Scientist: The target is a MurR/RpiR family transcriptional regulator from Spirochaetota: MDIISTIKRNLAFLPPIQKKIGSFVISNPQKAINMSISSLTSASGARSEASVVKFYKALGFSGYHEFKVTLATEIANQGQSTPDQFVTILPTDSIFIVRKKIYKSVEHVLDMNNNDLEDDILDKIITLIEQSQRIIILGYGTSSVAAYDLFVKLSRLGFDCHFTTDEHTTAIILGNPREKDILFCFSFSGETKNIVAQASLVKGKIPIICISGEENSQLAQLSDIYFPIQSFETTYRNESIVSRYVQLATIDIIFSCLAQHAGKEAEKRLLNSRKGLSFLKF

The starting minibinder has 68 residues: SRRRYEEQAAENDREFRMLLRALERLNRRNPNGDDPEIRRQIADVERQMWQLARKSNQLDAEEALADQ

Modelled complex:
Amino acid sequence: MDIISTIKRNLAFLPPIQKKIGSFVISNPQKAINMSISSLTSASGARSEASVVKFYKALGFSGYHEFKVTLATEIANQGQSTPDQFVTILPTDSIFIVRKKIYKSVEHVLDMNNNDLEDDILDKIITLIEQSQRIIILGYGTSSVAAYDLFVKLSRLGFDCHFTTDEHTTAIILGNPREKDILFCFSFSGETKNIVAQASLVKGKIPIICISGEENSQLAQLSDIYFPIQSFETTYRNESIVSRYVQLATIDIIFSCLAQHAGKEAEKRLLNSRKGLSFLKF
Amino acid sequence: SRRRYEEQAAENDREFRMLLRALERLNRRNPNGDDPEIRRQIADVERQMWQLARKSNQLDAEEALADQ
Repeated sequence: MDIISTIKRNLAFLPPIQKKIGSFVISNPQKAINMSISSLTSASGARSEASVVKFYKALGFSGYHEFKVTLATEIANQGQSTPDQFVTILPTDSIFIVRKKIYKSVEHVLDMNNNDLEDDILDKIITLIEQSQRIIILGYGTSSVAAYDLFVKLSRLGFDCHFTTDEHTTAIILGNPREKDILFCFSFSGETKNIVAQASLVKGKIPIICISGEENSQLAQLSDIYFPIQSFETTYRNESIVSRYVQLATIDIIFSCLAQHAGKEAEKRLLNSRKGLSFLKF
Repeated sequence: SRRRYEEQAAENDREFRMLLRALERLNRRNPNGDDPEIRRQIADVERQMWQLARKSNQLDAEEALADQ
């Protein structure tokens, strides 16, 4: 979390006294981390410590030291601009610390990817899906989570989708591409050998969409549409641990836009899929 | 009591300032952020600061209940 930016964005919505506190913290972050709650009250011009309590609770903090640790960490990172410090999980980290690092990492990676540069690319993807007759979806390992999620969501909207982790079945399908087929690939590295090989089978024959973090990868070079996602690697056991959250968010954007475009027909198909599932419950 | 709360809160604040100074020293020794041993030491100090924040939250919650 970038606490200084968070305070700046929220200043307009804060009550006048809390706005004074926020303005002081933004202007004097080094002083603020060294102040007791009493000193911050006085220095900011607040009338009581209760105003400072309301201030940091409005920002989502449960306590004053929690607020100060977050601010101190932000100040220390401004000269480095590296996410590695809050995503590195050490063997000695408590469950509390691991949880804080994971949630912080997920918040950060979602912020990194929330920008308007991607809207034109998303529009192209949505258009290709709407014009398609068959959607072949690829994703292996951890990317199979996103691939399966897209498969289910598009199927609920009535699209003809194929997803399997069986490479033999995939090769058979891609050996006989149809005119309105599209290929949809999830690979953060863009170097997943099976996906690169499978995309190569249909390069130039059907549109290829990839969701990837690497613009210069083999998969991105094969693709007609490259949708960028940004994430970071951890050097401890959990490579690309947070990238799947961005993939899932991207899927929900695509799903929501497709449902919105189809209007009442989408509502009907979603209702019918719920009815189809109801016989699985007693 | 109120006095015990104030004494423990002051102790927590002193410990927080000590940890903050340790963090500042480590960051000065690693200005590019690329020394893995110093990064490990920074993570350990940050872990201790978060544990202290949790301890302070618990102390504040206990005092709020006692004031009812």

Where does it sit?

Colleague: Its two helices cover target Ile33, the stretch from Ser62 to Val69, and Phe96, Ile97 and Lys100. All structures and outcomes here are computed, without experimental backing. Changed residues are always the binder's, and the partners they touch are the target's.

Scientist: Are glutamine in place of Glu24 and tyrosine in place of both Trp50 and Asn57 tolerated? Glu24 grazes Gln30 and Ile33, Asn57 meets Ser62, and Trp50 covers Glu66, Val69, Phe96, Ile97 and Lys100.

Colleague: No, predicted affinity drops, with no reliable pose. Losing tryptophan's broad surface may contribute.

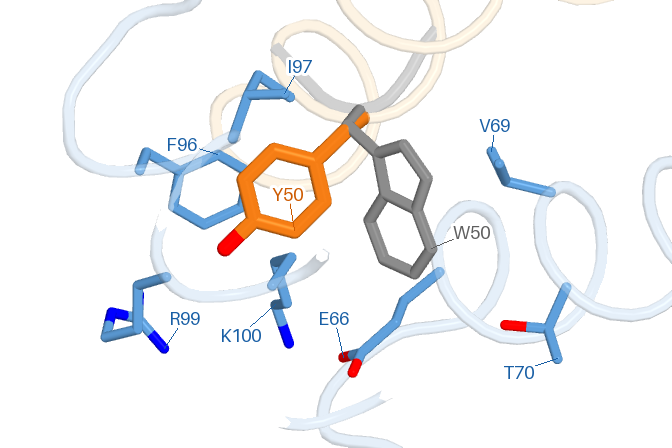
Tyrosine in place of Trp50 on the earlier pose near target Val69 and Phe96, with the old side chain gray, the new orange and the target's residues blue. Dashes in these pictures mark polar contacts in a single prediction; some don't hold up in repeat predictions, and the text doesn't count them.

Scientist: Would tyrosine in place of both Phe16 and Trp50, arginine in place of Ile42 and glutamate in place of Arg54 help? Phe16 lies against His65, Lys68 and Val69, Arg54 meets Phe96, and Ile42 lacks a partner.

Colleague: Yes, predicted binding improves greatly, making this the running best. The pose shifts, and Tyr16 keeps its neighbors while hydrogen-bonding to Ile33's backbone. Arg42 bonds to Asn77 and Ala76's backbone, Tyr50 bonds to Thr73, and Glu54 sits free. The added hydrogen bonds probably help, though no change is isolated.

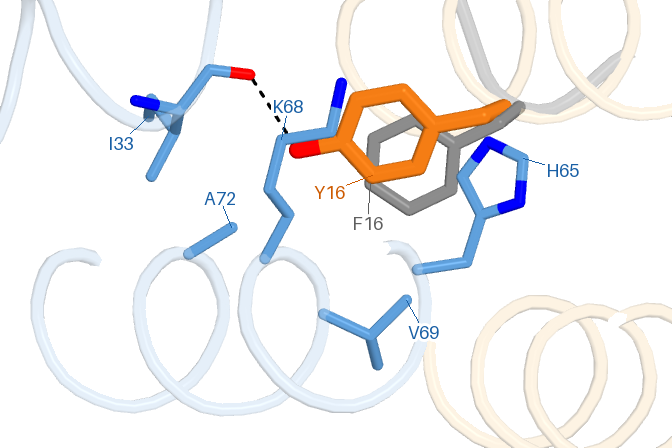
Tyrosine in place of Phe16, with target Ile33, His65, Lys68 and Val69.

Scientist: How does a variant with tyrosine in place of Leu20, asparagine in place of Leu23, methionine in place of Arg42 and lysine in place of Glu46 compare? The leucines touch Ile33 and Ala76 respectively, and Glu46 touches Thr73.

Colleague: It falls far short in prediction, without a dependable pose. Methionine cannot replace arginine's hydrogen bonds, one possible cause.

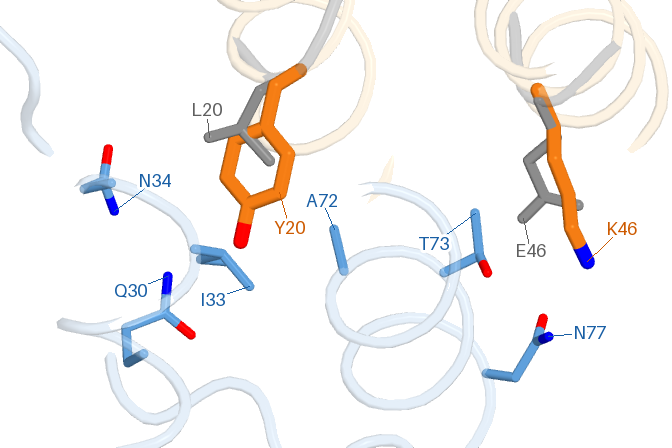
Tyrosine in place of Leu20 and lysine in place of Glu46, overlaid near target Ile33 and Thr73.

Scientist: Are glutamate in place of Arg14, methionine in place of Arg21 and histidine in place of Arg42 tolerated? Arg14 is free, and Arg21 meets Pro228.

Colleague: No, modelled affinity falls sharply. The binder shifts, Met21 leaves Pro228, and His42 only brushes Ala76 and Asn77, perhaps lacking arginine's reach.

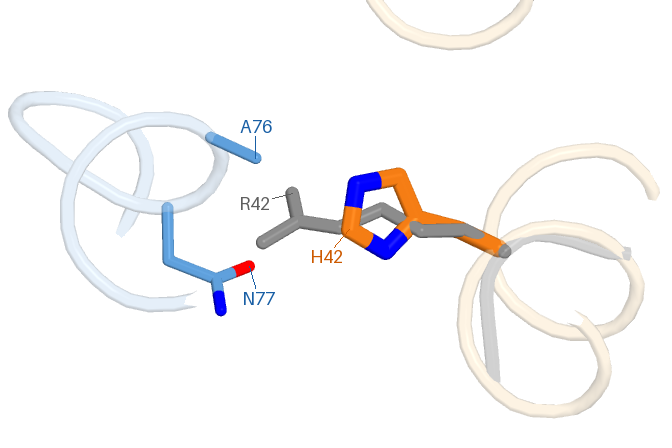
Histidine in place of Arg42, beside target Ala76 and Asn77.

Scientist: Would leucine in place of Asn12, serine in place of Asp13 and tyrosine in place of Arg42 help? Asn12 grazes His65, and Asp13 hydrogen-bonds to it.

Colleague: No, they are expected to hinder binding severely. No convincing pose emerges, possibly because two polar attachments change together.

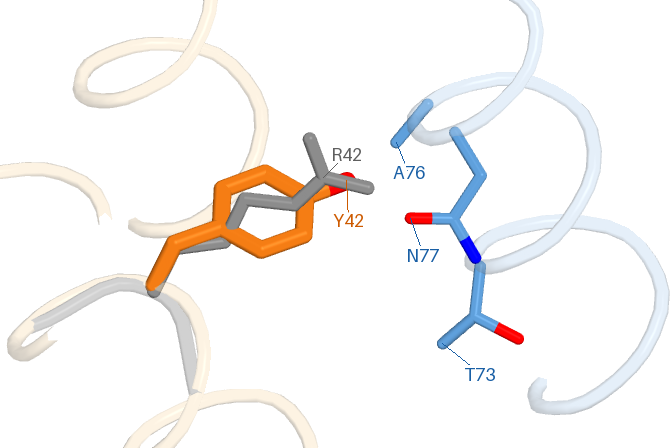
Tyrosine in place of Arg42, overlaid near target Ala76 and Asn77.

Scientist: How do tyrosine in place of Glu24, lysine in place of Glu46, phenylalanine in place of Tyr50 and arginine in place of Ala53 compare? Ala53 rests against Glu66, while Glu46 and Tyr50 share Thr73.

Colleague: Predicted affinity is far lower, and placement is uncertain. Phenylalanine lacks the bonding hydroxyl, and arginine may crowd alanine's space.

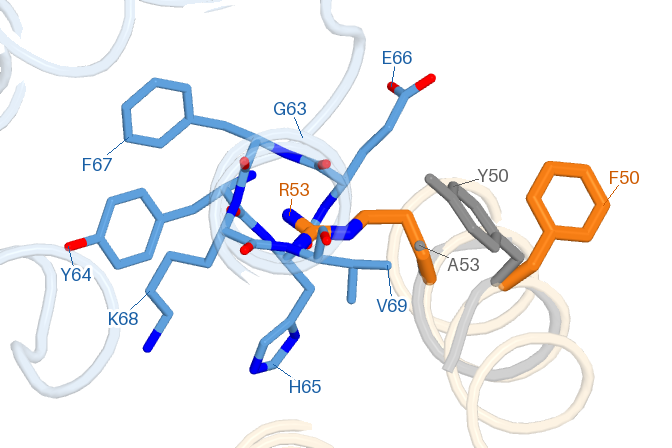
Arginine in place of Ala53 and phenylalanine in place of Tyr50, overlaid near target Glu66 and Val69.

Scientist: Does affinity survive histidine in place of Arg21, glutamine in place of Glu46 and serine in place of Tyr50? Their partners are Pro228, Thr73 and Val69.

Colleague: No, the computed loss is large. His21 has no steady partner, Gln46 makes only glancing contacts, and Ser50 just reaches Val69. Serine is probably too small here.

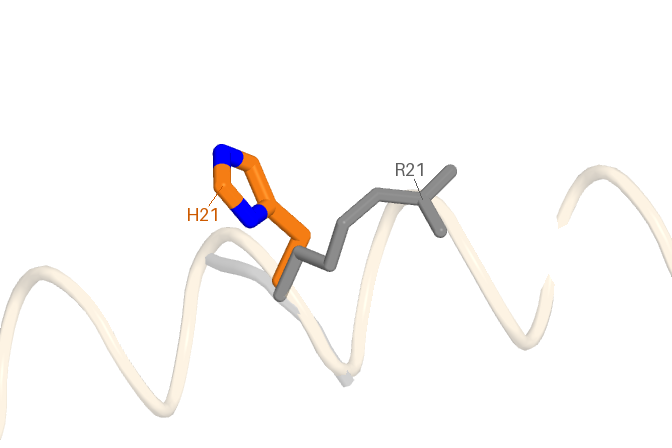
Histidine in place of Arg21, with no target residue close enough to draw.

Scientist: Would glutamate in place of Tyr16, glutamine in place of Glu46 and threonine in place of Ser56 help? Ser56 hydrogen-bonds to His65, which Tyr16 also touches.

Colleague: No, modelled binding is much weaker, with no settled pose. Putting a charge where the ring covered Val69 may be costly.

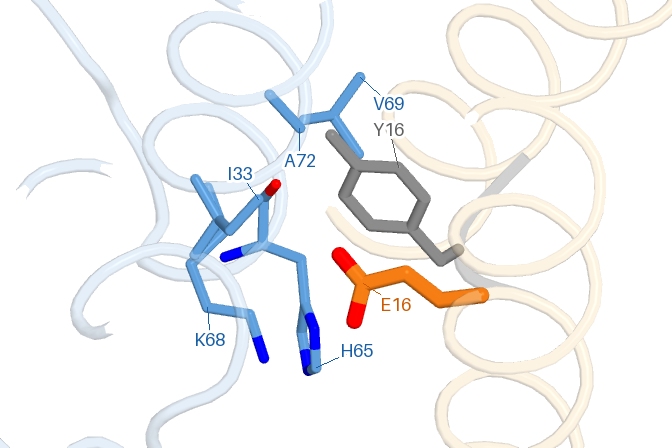
Glutamate in place of Tyr16, with target Ile33, His65 and Val69.

Scientist: How do tyrosine in place of Glu24, serine in place of Arg25, isoleucine in place of Glu46 and leucine in place of Tyr50 compare? Arg25 is free, and Glu24 skims Gln30, Ile33, Asn34 and Gln230.

Colleague: They fall short in predicted affinity. Tyr24 bonds to Gln30 and meets Ile33, Ser81 and Phe232, Ser25 bonds to Glu214, and Ile46 retains Thr73. Leu50 loses Thr73 and scarcely reaches Val69, which may outweigh those gains.

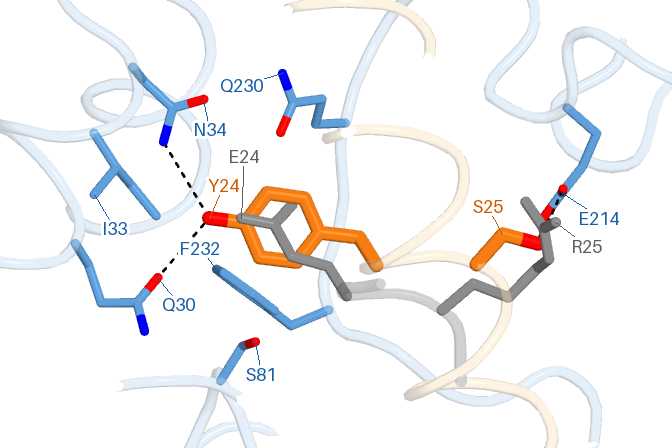
Tyrosine in place of Glu24 and serine in place of Arg25, with target Gln30, Glu214 and Phe232.

Scientist: Are arginine in place of Asn12, methionine in place of Tyr16 and tyrosine in place of Met18 tolerated? The first two positions border His65, and Met18 is free.

Colleague: No, predicted affinity plunges, leaving no trustworthy pose. Losing Tyr16's ring and hydrogen bond is a plausible cause.

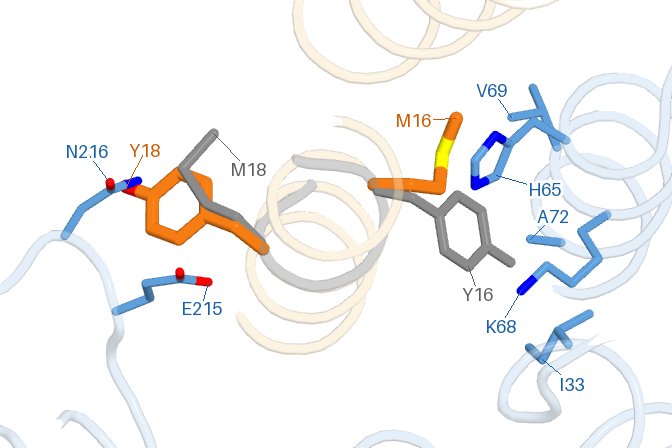
Methionine in place of Tyr16 and tyrosine in place of Met18, overlaid near target Ile33, His65 and Glu215.

Scientist: Would glutamine in place of Glu24, isoleucine in place of Glu46 and arginine in place of Gln58 help? Only Glu46 has a firm contact, with Thr73.

Colleague: Yes, predicted binding improves, and this becomes the running best. Gln24 hydrogen-bonds to Gln230, Ile46 lies against Thr73, and Arg58 is free. The new bond may help, as may isoleucine's fit with threonine's methyl group.

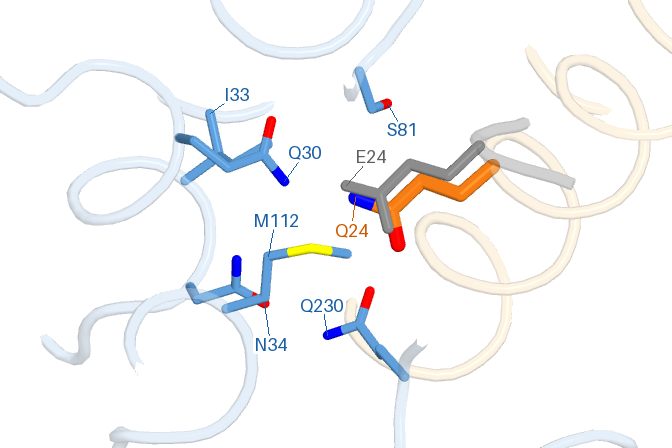
Glutamine in place of Glu24, with target Gln30, Asn34 and Gln230.

Scientist: How do histidine in place of Arg17, valine in place of Asn27, histidine in place of Asn57 and glutamate in place of Ala64 compare? Arg17 touches Leu117 and pairs with Glu118, Asn27 meets Ala76, and Ala64 is free. Asn57 touches Ser62 and bonds to Glu66 and Gly63's backbone.

Colleague: They closely match the running best in prediction and are not kept. His17 meets Asn34, Val27 keeps Ala76, and His57 keeps only Ser62. The contacts don't explain why the lost bonds cost so little.

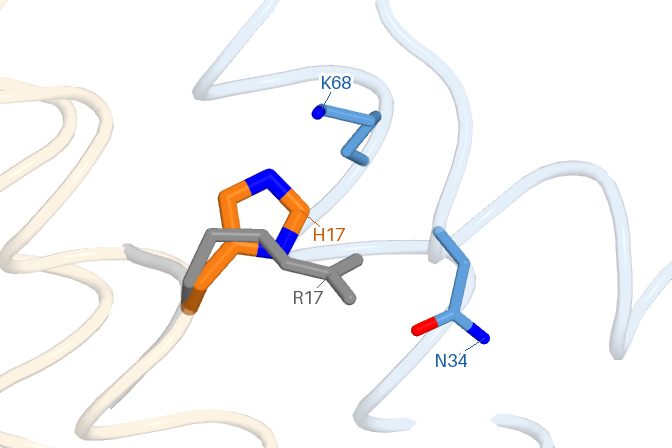
Histidine in place of Arg17, with target Asn34 and Lys68.

Scientist: Are valine in place of Asn27, tyrosine in place of Asn57 and alanine in place of Leu65 tolerated? Unlike those asparagines, Leu65 lacks a partner.

Colleague: Yes, computed affinity is about unchanged, so the running best stays. Val27 again meets Ala76, and Tyr57 touches Ser62 and Phe96, perhaps trading hydrogen bonds for packing.

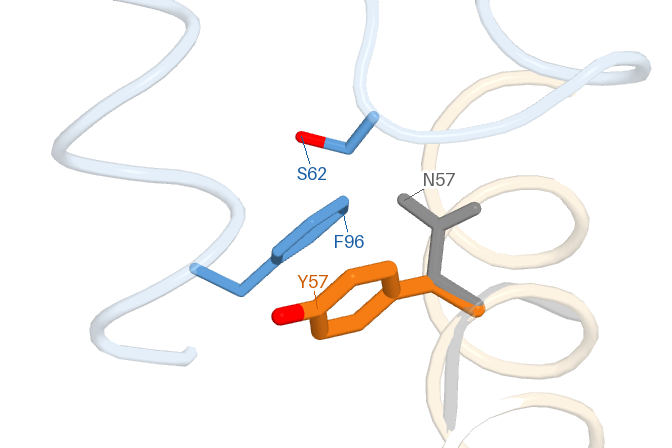
Tyrosine in place of Asn57, beside target Ser62 and Phe96.

Scientist: Would arginine in place of Met18, histidine in place of both Arg25 and Ala53, and lysine in place of Asn57 help? Met18 now grazes Glu215, Arg25 pairs with Glu214, and the others contact Glu66.

Colleague: No, predicted binding suffers badly, and the pose is unresolved. Bulk at binder position 53 may again be a problem.

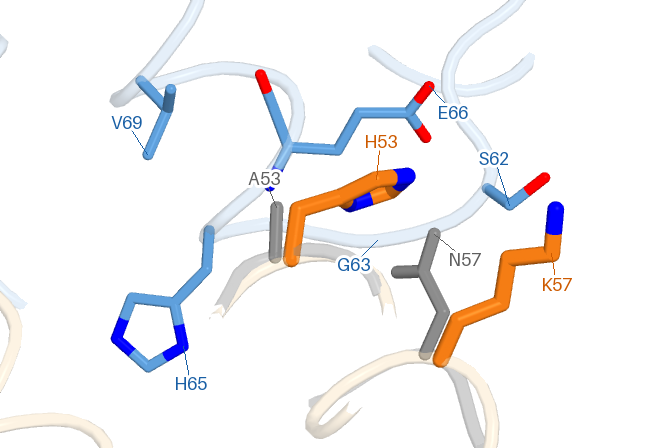
Histidine in place of Ala53 and lysine in place of Asn57, overlaid near target Ser62 and Glu66.

Scientist: How do methionine in place of Asp13, lysine in place of Leu23 and histidine in place of Arg42 compare? Asp13 contacts His65 and Leu117, while the others share Ala76.

Colleague: They trail far behind in prediction, with no clear pose. Disrupted bonds to His65, Ala76 and Asn77 could explain it.

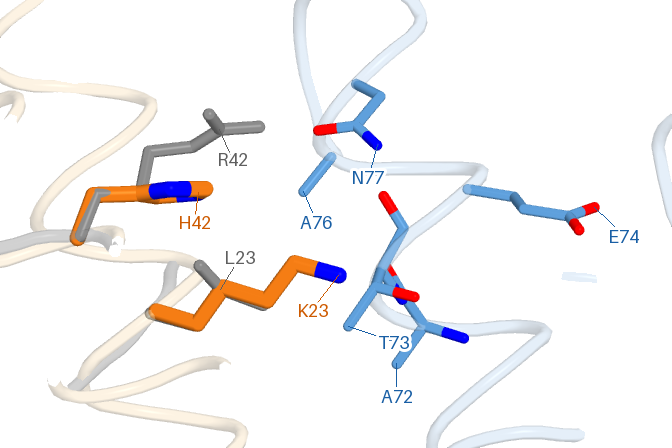
Histidine in place of Arg42 and lysine in place of Leu23, overlaid near target Ala76 and Asn77.

Scientist: Are serine in place of Asn12, phenylalanine in place of Leu20 and methionine in place of Arg42 tolerated? Those positions face His65, Ile33 and Asn77 respectively.

Colleague: No, expected affinity drops steeply, without a reliable placement. Arginine's loss is again a suspect, though phenylalanine might also crowd Ile33.

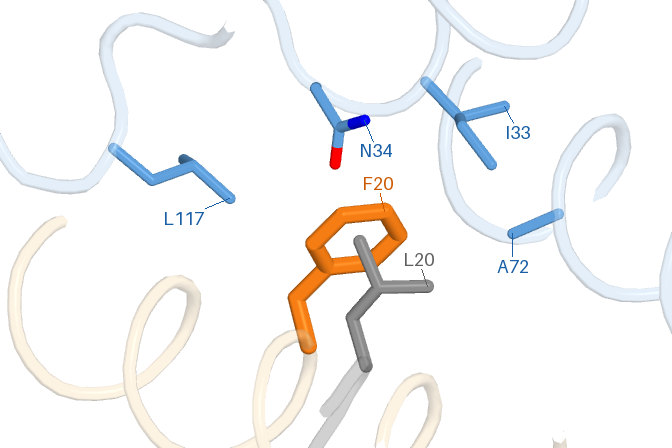
Phenylalanine in place of Leu20, with target Ile33 and Asn34.

Scientist: Would glutamate in place of Arg25, valine in place of Asn27 and tryptophan in place of Tyr50 help? Arg25 pairs with Glu214, Asn27 meets Ala76, and Tyr50 touches Val69 and bonds to Thr73.

Colleague: Yes, predicted binding improves, giving a new running best. Glu25 loses the salt bridge and Val27 keeps Ala76. Trp50 spans Val69, Thr70, Phe96 and Lys100, while binder Glu54 gains Ser94 and Phe96. The larger ring probably contributes, though it isn't isolated.

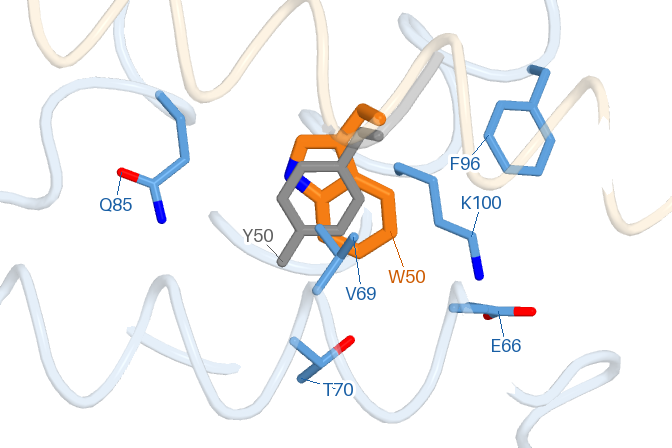
Tryptophan in place of Tyr50, with target Val69, Thr70, Phe96 and Lys100.

Scientist: Which design is best overall?

Colleague: That variant, with a confident interface and far better predicted binding than the start: SRRRYEEQAAENDREYRMLLRALQELVRRNPNGDDPEIRRQRADVIRQMWQLAEKSNRLDAEEALADQ

It carries Tyr16, Gln24, Glu25, Val27, Arg42, Ile46, Glu54 and Arg58, with Trp50 restored.

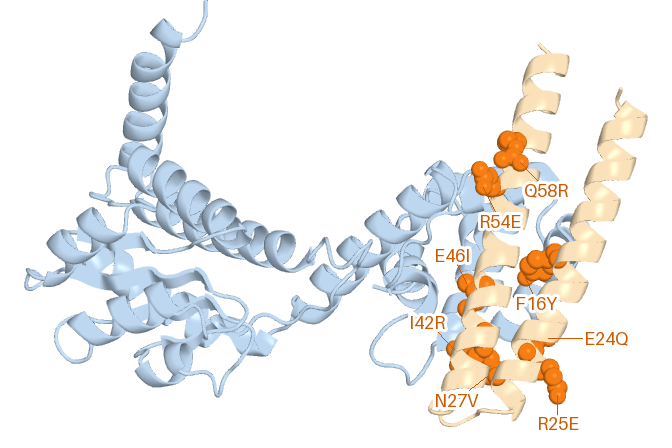
The final complex, with the target pale blue, the binder pale orange and side chains differing from the start as orange spheres.

Scientist: What does this target want from a binder?

Colleague: The predictions favor hydrogen bonds to its backbone: binder Tyr16 reaching target Ile33, and binder Arg42 reaching target Ala76 while also bonding to Asn77. They favor a large aromatic at binder position 50, over target Val69, with tryptophan extending to Phe96. In the best model, binder Leu20, Leu23 and Ile46 supply nonpolar packing, and binder Asp13 and Ser56 bond to target His65.

Binder positions 27 and 57 seem more permissive. The predictions discourage replacing Tyr16 or Arg42, putting serine or leucine at 50, and enlarging Ala53. Because changes always come in groups, each preference remains an inference.